User: How does a small helical binder grip a surface where exposed hydrophobic side chains lie among proline-rich loops and charged groups? The target is a putative SAM-dependent methyltransferase from Mycobacteriaceae.

Target: MTHRIDWDDAYRGQQTPPWSIGAPQPEYAAIIDTEGAVAGEVLDAGCGHAELALALAARGHTVVGVDLSPTAVAAAAAAAEDRGLANATFVAADISTLTGYDGRFGTIFDSGLLHALPDELRDGYLRSMYRAAAPGARFYILAFGTGAFGEHDGPGPTQFTEEQLREEVSRYWQVDGIRPAQLHAALPEGRAQMPGFLVTARKA

Starting minibinder: MTLLDLFLERLKESGAETSEELVAVFREFEAEAKRRFAEGDQSEAFKGLTPNEFELDLIEVRNLLGIMLFEQKRRRAAQ

A model of the two together, with the target as the first chain:
């Protein structure tokens, strides 16, 4: 018997991509629990419903979460209020042209944004993050790799090669490392892990 | 109502089930959405969108399609 997914029932009203799993991505959960890995004020870029930003705020960091969706930002702000987290601020804005934060953040997390942007917006986004970063800031990126969704050239999020990630990120950032990683997604039939990369970069 | 909601309605009306069918529905939807945005469509999903907001709303649809294609691949492998 073929199992048909009722996509409308599964995804209607969804405000975040399926890799927004109700918790920080496991790779990021490990980073925020690592001493010295998160310094200064934090930007959660493309925060969605902002489980990463909320987790960072709960640990005492000052966090700004930015997402294009006013609905996602409102939900994140409500969750921060419900949890008593006054150190998290959420802004609805186009992060690929973000201004007003020059040199502010010691740590920036890419929360599913780089691989979701159209090709023509990625350079502007990477430059905007560099401008918002303090000297010495770290930039963490989780992005899908080749094979995450099957066909390399099909519609869907960008599936990067390691070489492409290095080339694009290094235009602005010093790349400290790129390693294989798994991105978790909440699918109608259960949790899945998809291949990707963790990029660690810094503003030298 | 968002572009994502409109896409989901289109999928439901189409009865698309295979990866090829999902991609076909998406490509038709994308072309229609771009035309309606360029024409200044005033329906709820389009009203008031800037060009950047429209592109990011399409990104949400594109992201969902990627997950749907992944899920279809998983379901076939499990047979």
């Amino acid at each position: 018997m073929t199992h048909r997914i009722d996509w409308d029932d599964a995804y209607r009203g969804q405000q975040t991509p399926p890799w927004s799993i109700g918790a920080p991505q496991p790779e990021y959960a490990a980073i925020i629990d690592t001493e010295g890995a998160v310094a200064g004020e934090v930007l959660d870029a493309g925060c969605g419903h902002a489980e990463l930003a909320l987790a960072l705020a709960a640990r005492g960091h000052t966090v700004v979460g930015v997402d294009l969706s006013p609905t996602a930002v409102a939900a994140a702000a409500a969750a921060a209020e419900d949890r008593g987290l006054a150190n998290a601020t959420f802004v609805a804005a186009d992060i690929s042209t973000l201004t007003g934060y020059d040199g502010r953040f010691g740590t920036i997390f890419d929360s599913g944004l780089l691989h979701a942007l159209p090709d023509e917006l990625r350079d502007g986004y990477l430059r905007s993050m560099y401008r918002a970063a303090a000297p010495g800031a770290r930039f963490y990126i989780l992005a899908f790799g080749t094979g995450a969704f099957g066909e390399h050239d099909g519609p869907g999020p960008t599936q990067f090669t390691e070489e492409q990630l290095r080339e694009e990120v290094s235009r602005y950032w010093q790349v400290d490392g790129i390693r294989p990683a798994q991105l978790h997604a909440a699918l109608p039939e259960g949790r899945a892990q998809m291949p990707g990369f963790l990029v660690t970069a810094r503003k030298a | 109502m968002t572009l994502l909601d409109l896409f989901l309605e289109r999928l439901k009306e189409s009865g698309a089930e295979t990866s090829e069918e999902l991609v076909a529905v998406f490509r038709e939807f994308e072309a229609e959405a771009k035309r309606r945005f360029a024409e200044g469509d005033q329906s709820e999903a389009f009203k008031g969108l800037t060009p950047n907001e429209f592109e990011l709303d399409l990104i949400e649809v594109r992201n969902l399609l990627g997950i749907m294609l992944f899920e279809q691949k998983r379901r076939r492998a499990a047979q």

Advisor: It has to cover nonpolar surface while leaving polar groups either a partner or access to water. All structures and binding effects discussed here are computed, not measured.

User: The first mutant has E to L at position 55, in binder helix 3. The glutamate sits near target E120. Does this strengthen or weaken the complex?

Advisor: It is predicted to strengthen it, and the edit is kept. L55 rests against target L68, P118 and L121, probably replacing charge repulsion with hydrophobic contact.

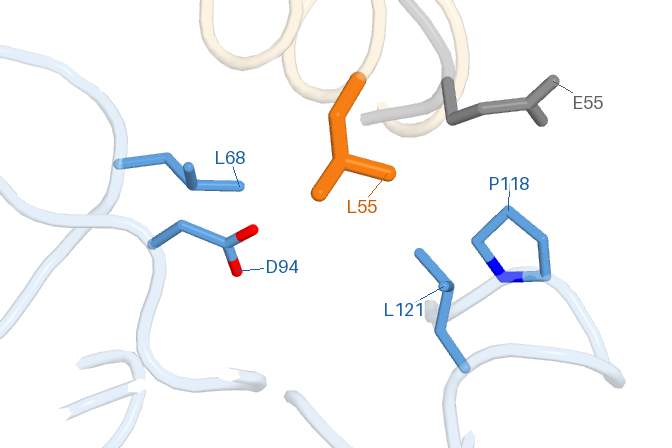
E to L at position 55, with the old side chain gray, the new one orange, and target L68, D94, P118 and L121 blue. Here and below, any dashes link polar atoms that lie close in one sampled model; the text goes by what most predictions agree on, which may be fewer bonds.

User: In that design, binder I59 only grazes target L68, A116, L117 and P118. Would I to A at position 59 hurt binding?

Advisor: No, it is predicted to help greatly, making this the best design so far. A59 sits against target P118. The small methyl group may let helix 3 settle more comfortably against this loop.

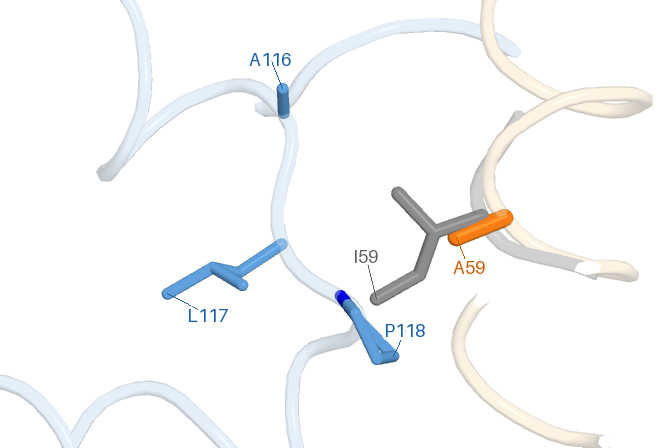
I to A at position 59, with the old binder laid onto the new pose beside target A116, L117 and P118.

User: Further along helix 3, F70 contacts target F149, L187 and M194. Say whether F to L at position 70 hurts or helps.

Advisor: Neither, by prediction, so F70 stays. Leucine reaches the same residues, suggesting that this hydrophobic patch does not require an aromatic ring.

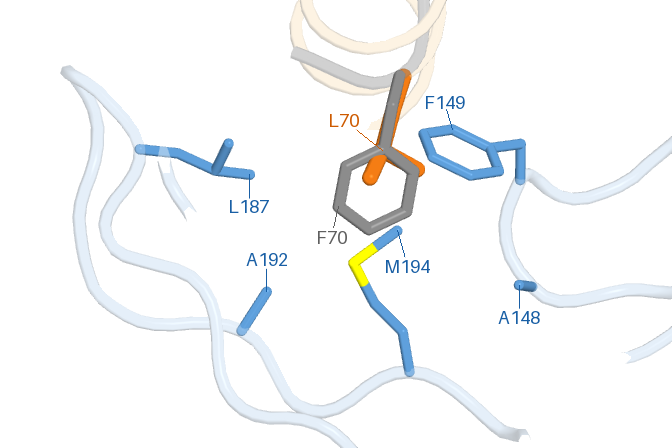
F to L at position 70, with target F149, L187, A192 and M194.

User: Take K to R at position 12 with R to H at position 62. Binder K12 brushes target D8. Binder R62 hydrogen-bonds to the backbone of target A116, L117 and G156, pairs with D119 and lies against P155 and G156. Is binding lower or higher?

Advisor: Predicted binding is lower, and both edits are dropped. Binder R12 forms a salt bridge with target D8 but approaches the target's own R12. Binder H62 keeps the P155 and G156 contacts and loses the rest. Histidine's shorter reach may be responsible, though neither edit is tested alone.

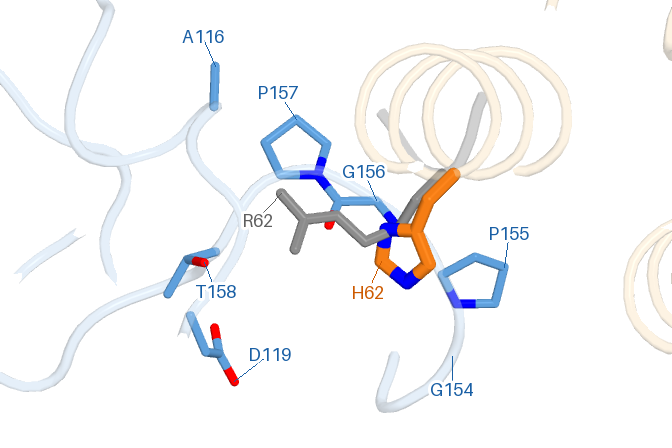
R to H at position 62, with target A116, D119, P155 and G156.

User: In binder helix 1, D5 forms a salt bridge with target R12. Does D to W at position 5 strengthen or weaken the complex?

Advisor: It weakens the modelled complex greatly, so D5 stays. Tryptophan contacts target Y11 and R12, with a backbone hydrogen bond to the latter, but this apparently cannot replace the charge pair.

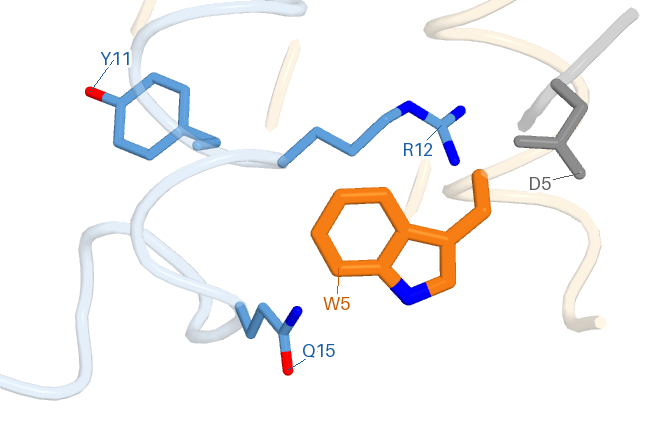
D to W at position 5, with target Y11, R12 and Q15.

User: Binder loop residue E17 lies against target R4 in another salt bridge. Would E to A at position 17 hurt?

Advisor: No real effect is predicted, and E17 remains. Alanine hardly reaches target R4, so this charge pair seems to contribute little.

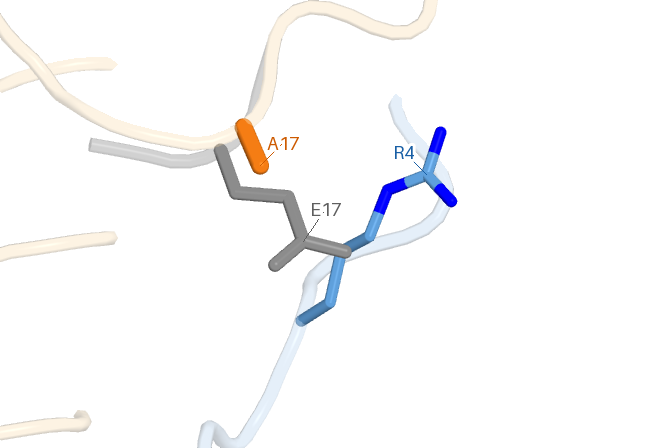
E to A at position 17, with target R4.

User: Binder E9 skims target R12, while binder R75 touches target I5 and pairs with E189. Does E to M at position 9 with R to Q at position 75 hurt or help?

Advisor: The computed result is about the same, so neither is kept. M9 has no lasting target contact. Q75 still touches target I5 and E189, and its hydrogen bond to E189 may stand in for the salt bridge.

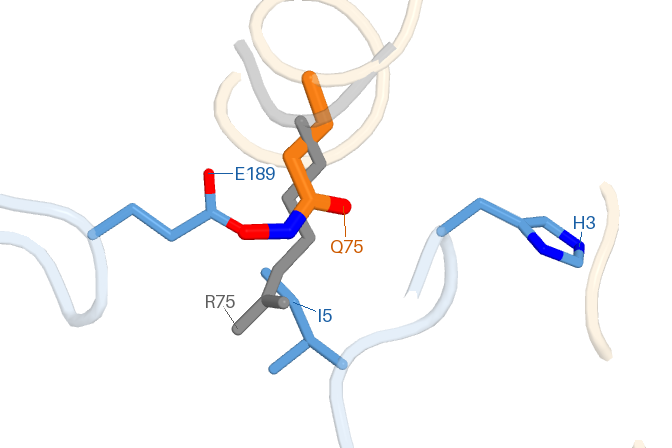
R to Q at position 75, with target H3, I5 and E189.

User: In binder helix 3, L64 contacts target Y11 and L65 contacts target P155. Is binding lower or higher after L to E at position 64 and L to V at position 65?

Advisor: Higher, by prediction, and this becomes the best design so far. Both residues keep their partners. Elsewhere, binder E17 and T18 gain backbone hydrogen bonds with target I5 and W7 respectively, and binder I67 meets target W19. A small shift in fit may explain the gain, but neither edit can be credited alone.

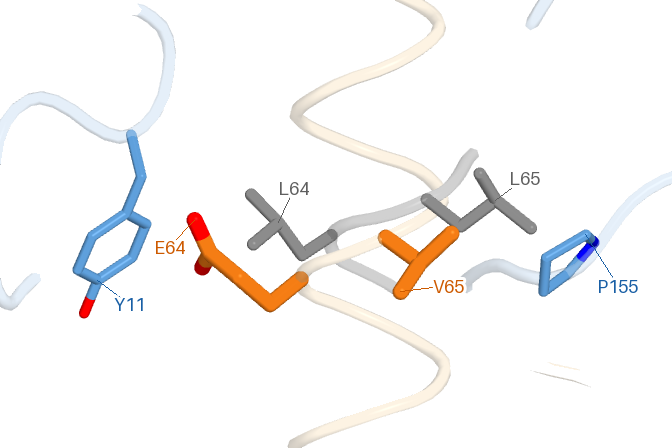
L to E at position 64 and L to V at position 65, with target Y11 and P155.

User: Near the binder's C-terminus, R76 leans on target H3. Does R to V at position 76 strengthen or weaken the complex?

Advisor: It is expected to do neither, so R76 stays. Valine makes no consistent target contact, suggesting that this one is dispensable.

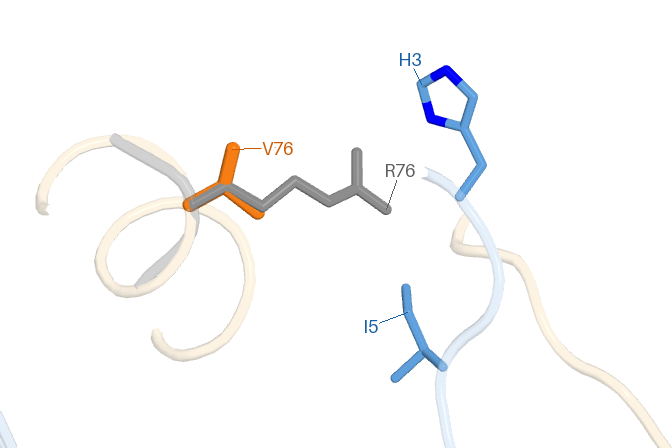
R to V at position 76, with target H3 and I5.

User: Binder L56 nestles against target L68, P118 and L121. Would L to W at position 56 hurt?

Advisor: No, predicted binding is about the same, and L56 stays. Tryptophan keeps those partners and adds target L113, L117 and D94, hydrogen-bonding to the last. Binder I67 loses target W19, which might offset the additions.

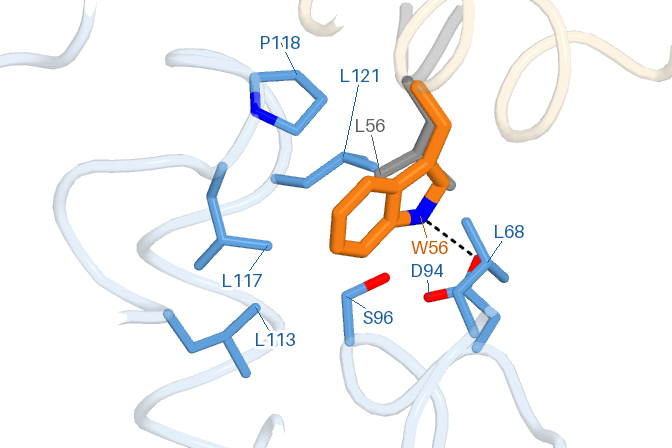
L to W at position 56, with target L68, D94, L113, L117, P118 and L121.

User: In binder helix 1, L4 scarcely reaches target Y11. Say whether L to M at position 4 hurts or helps.

Advisor: Neither, in the prediction, so L4 remains. Methionine meets target Y11 more fully, but the contact seems too minor to matter.

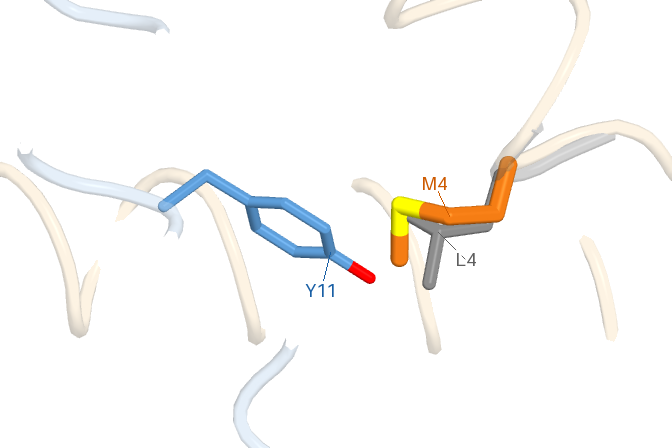
L to M at position 4, with target Y11.

User: In binder helix 2, R27 rests on target P155. Is binding lower or higher after R to K at position 27?

Advisor: Computed binding is essentially the same, and R27 stays. Lysine has no stable target contact, but binder V23, F26 and V65 probably cover that proline well enough.

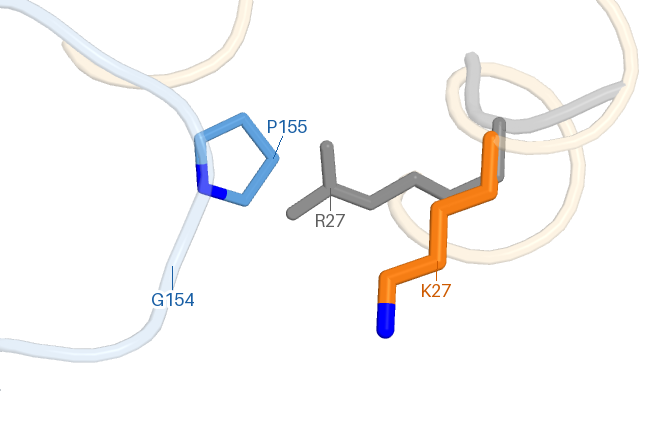
R to K at position 27, with target G154 and P155.

User: In the same helix, L22 contacts target W7. Does L to F at position 22 strengthen or weaken the complex?

Advisor: Neither, as modelled, so L22 stays. Phenylalanine contacts target I5 instead, and binder T18 loses its hydrogen bond to target W7. The exchange appears roughly even.

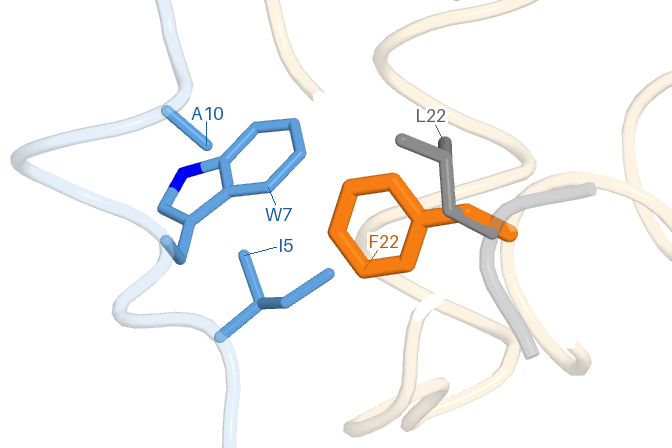
L to F at position 22, with target I5, W7 and A10.

User: Binder E71 lies against target L187 and P188. Would E to Q at position 71 hurt?

Advisor: No, little effect is expected, and E71 remains. Glutamine touches target Q14 and L187, so the negative charge seems unnecessary here.

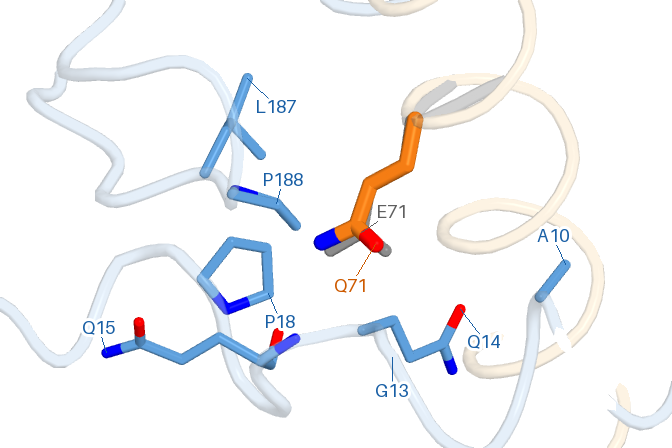
E to Q at position 71, with target Q14, L187 and P188.

User: In binder helix 2, S19 lightly brushes target I5 and W7. Say whether S to A at position 19 hurts or helps.

Advisor: Neither is predicted, so S19 stays. Alanine makes the same faint contacts, suggesting that the hydroxyl adds little to the interface.

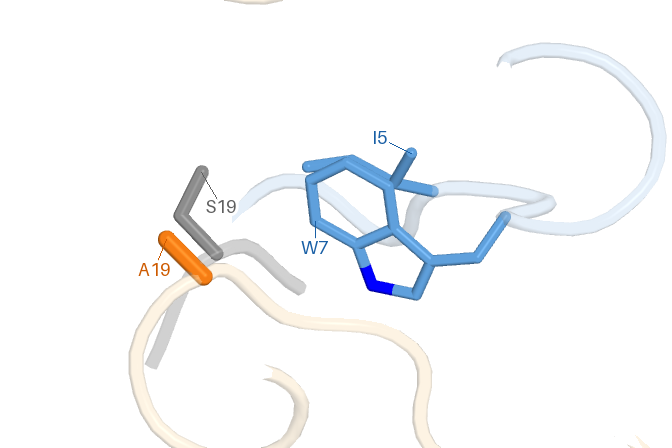
S to A at position 19, with target I5 and W7.

User: Binder N63 hydrogen-bonds to the backbone of target A116 and touches P157. Is binding lower or higher after N to Q at position 63?

Advisor: Lower, by prediction, so N63 stays. Glutamine still touches target P157 but loses the hydrogen bond, and binder R62 loses its bonds to target A116 and L117. The extra methylene probably misplaces the amide and disturbs its neighbour.

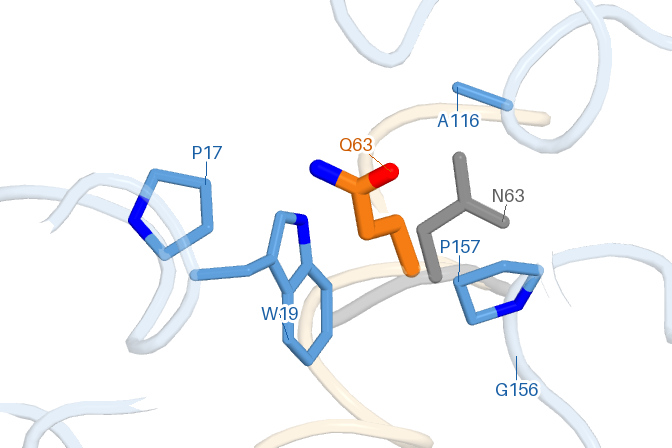
N to Q at position 63, with target W19, A116, G156 and P157.

User: Which design is best overall?

Advisor: The one with E to L at position 55, I to A at position 59, L to E at position 64 and L to V at position 65. It is predicted to bind far better than the start, and its interface is modelled with confidence.

Final sequence: MTLLDLFLERLKESGAETSEELVAVFREFEAEAKRRFAEGDQSEAFKGLTPNEFLLDLAEVRNEVGIMLFEQKRRRAAQ

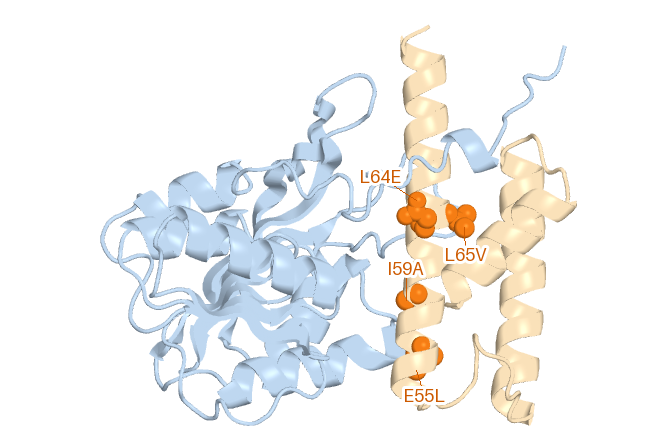
The final complex, with the target pale blue, the binder pale orange and side chains that differ from the start as orange spheres.

User: What does this target want from a binder?

Advisor: The predictions favor an interface carried mainly by binder helix 3. Around target P118 and L121, they prefer leucine to glutamate at position 55 and, strongly, alanine to isoleucine at 59. Leucine or tryptophan serves at 56, and phenylalanine or leucine at 70, facing target F149, L187 and M194. Binder E64 and V65 are favored as a pair.

Among polar contacts, they favor binder N63 and probably R62 for bonding to the target backbone around A116, and binder D5 opposite target R12. Binder positions 4, 17, 19, 22, 27, 71 and 76 tolerate the replacements tried, as do 9 and 75 together. The predictions argue against an acid at binder position 55, bulk at 59, a longer amide at 63, and trading the charge pair at 5 for a large aromatic ring.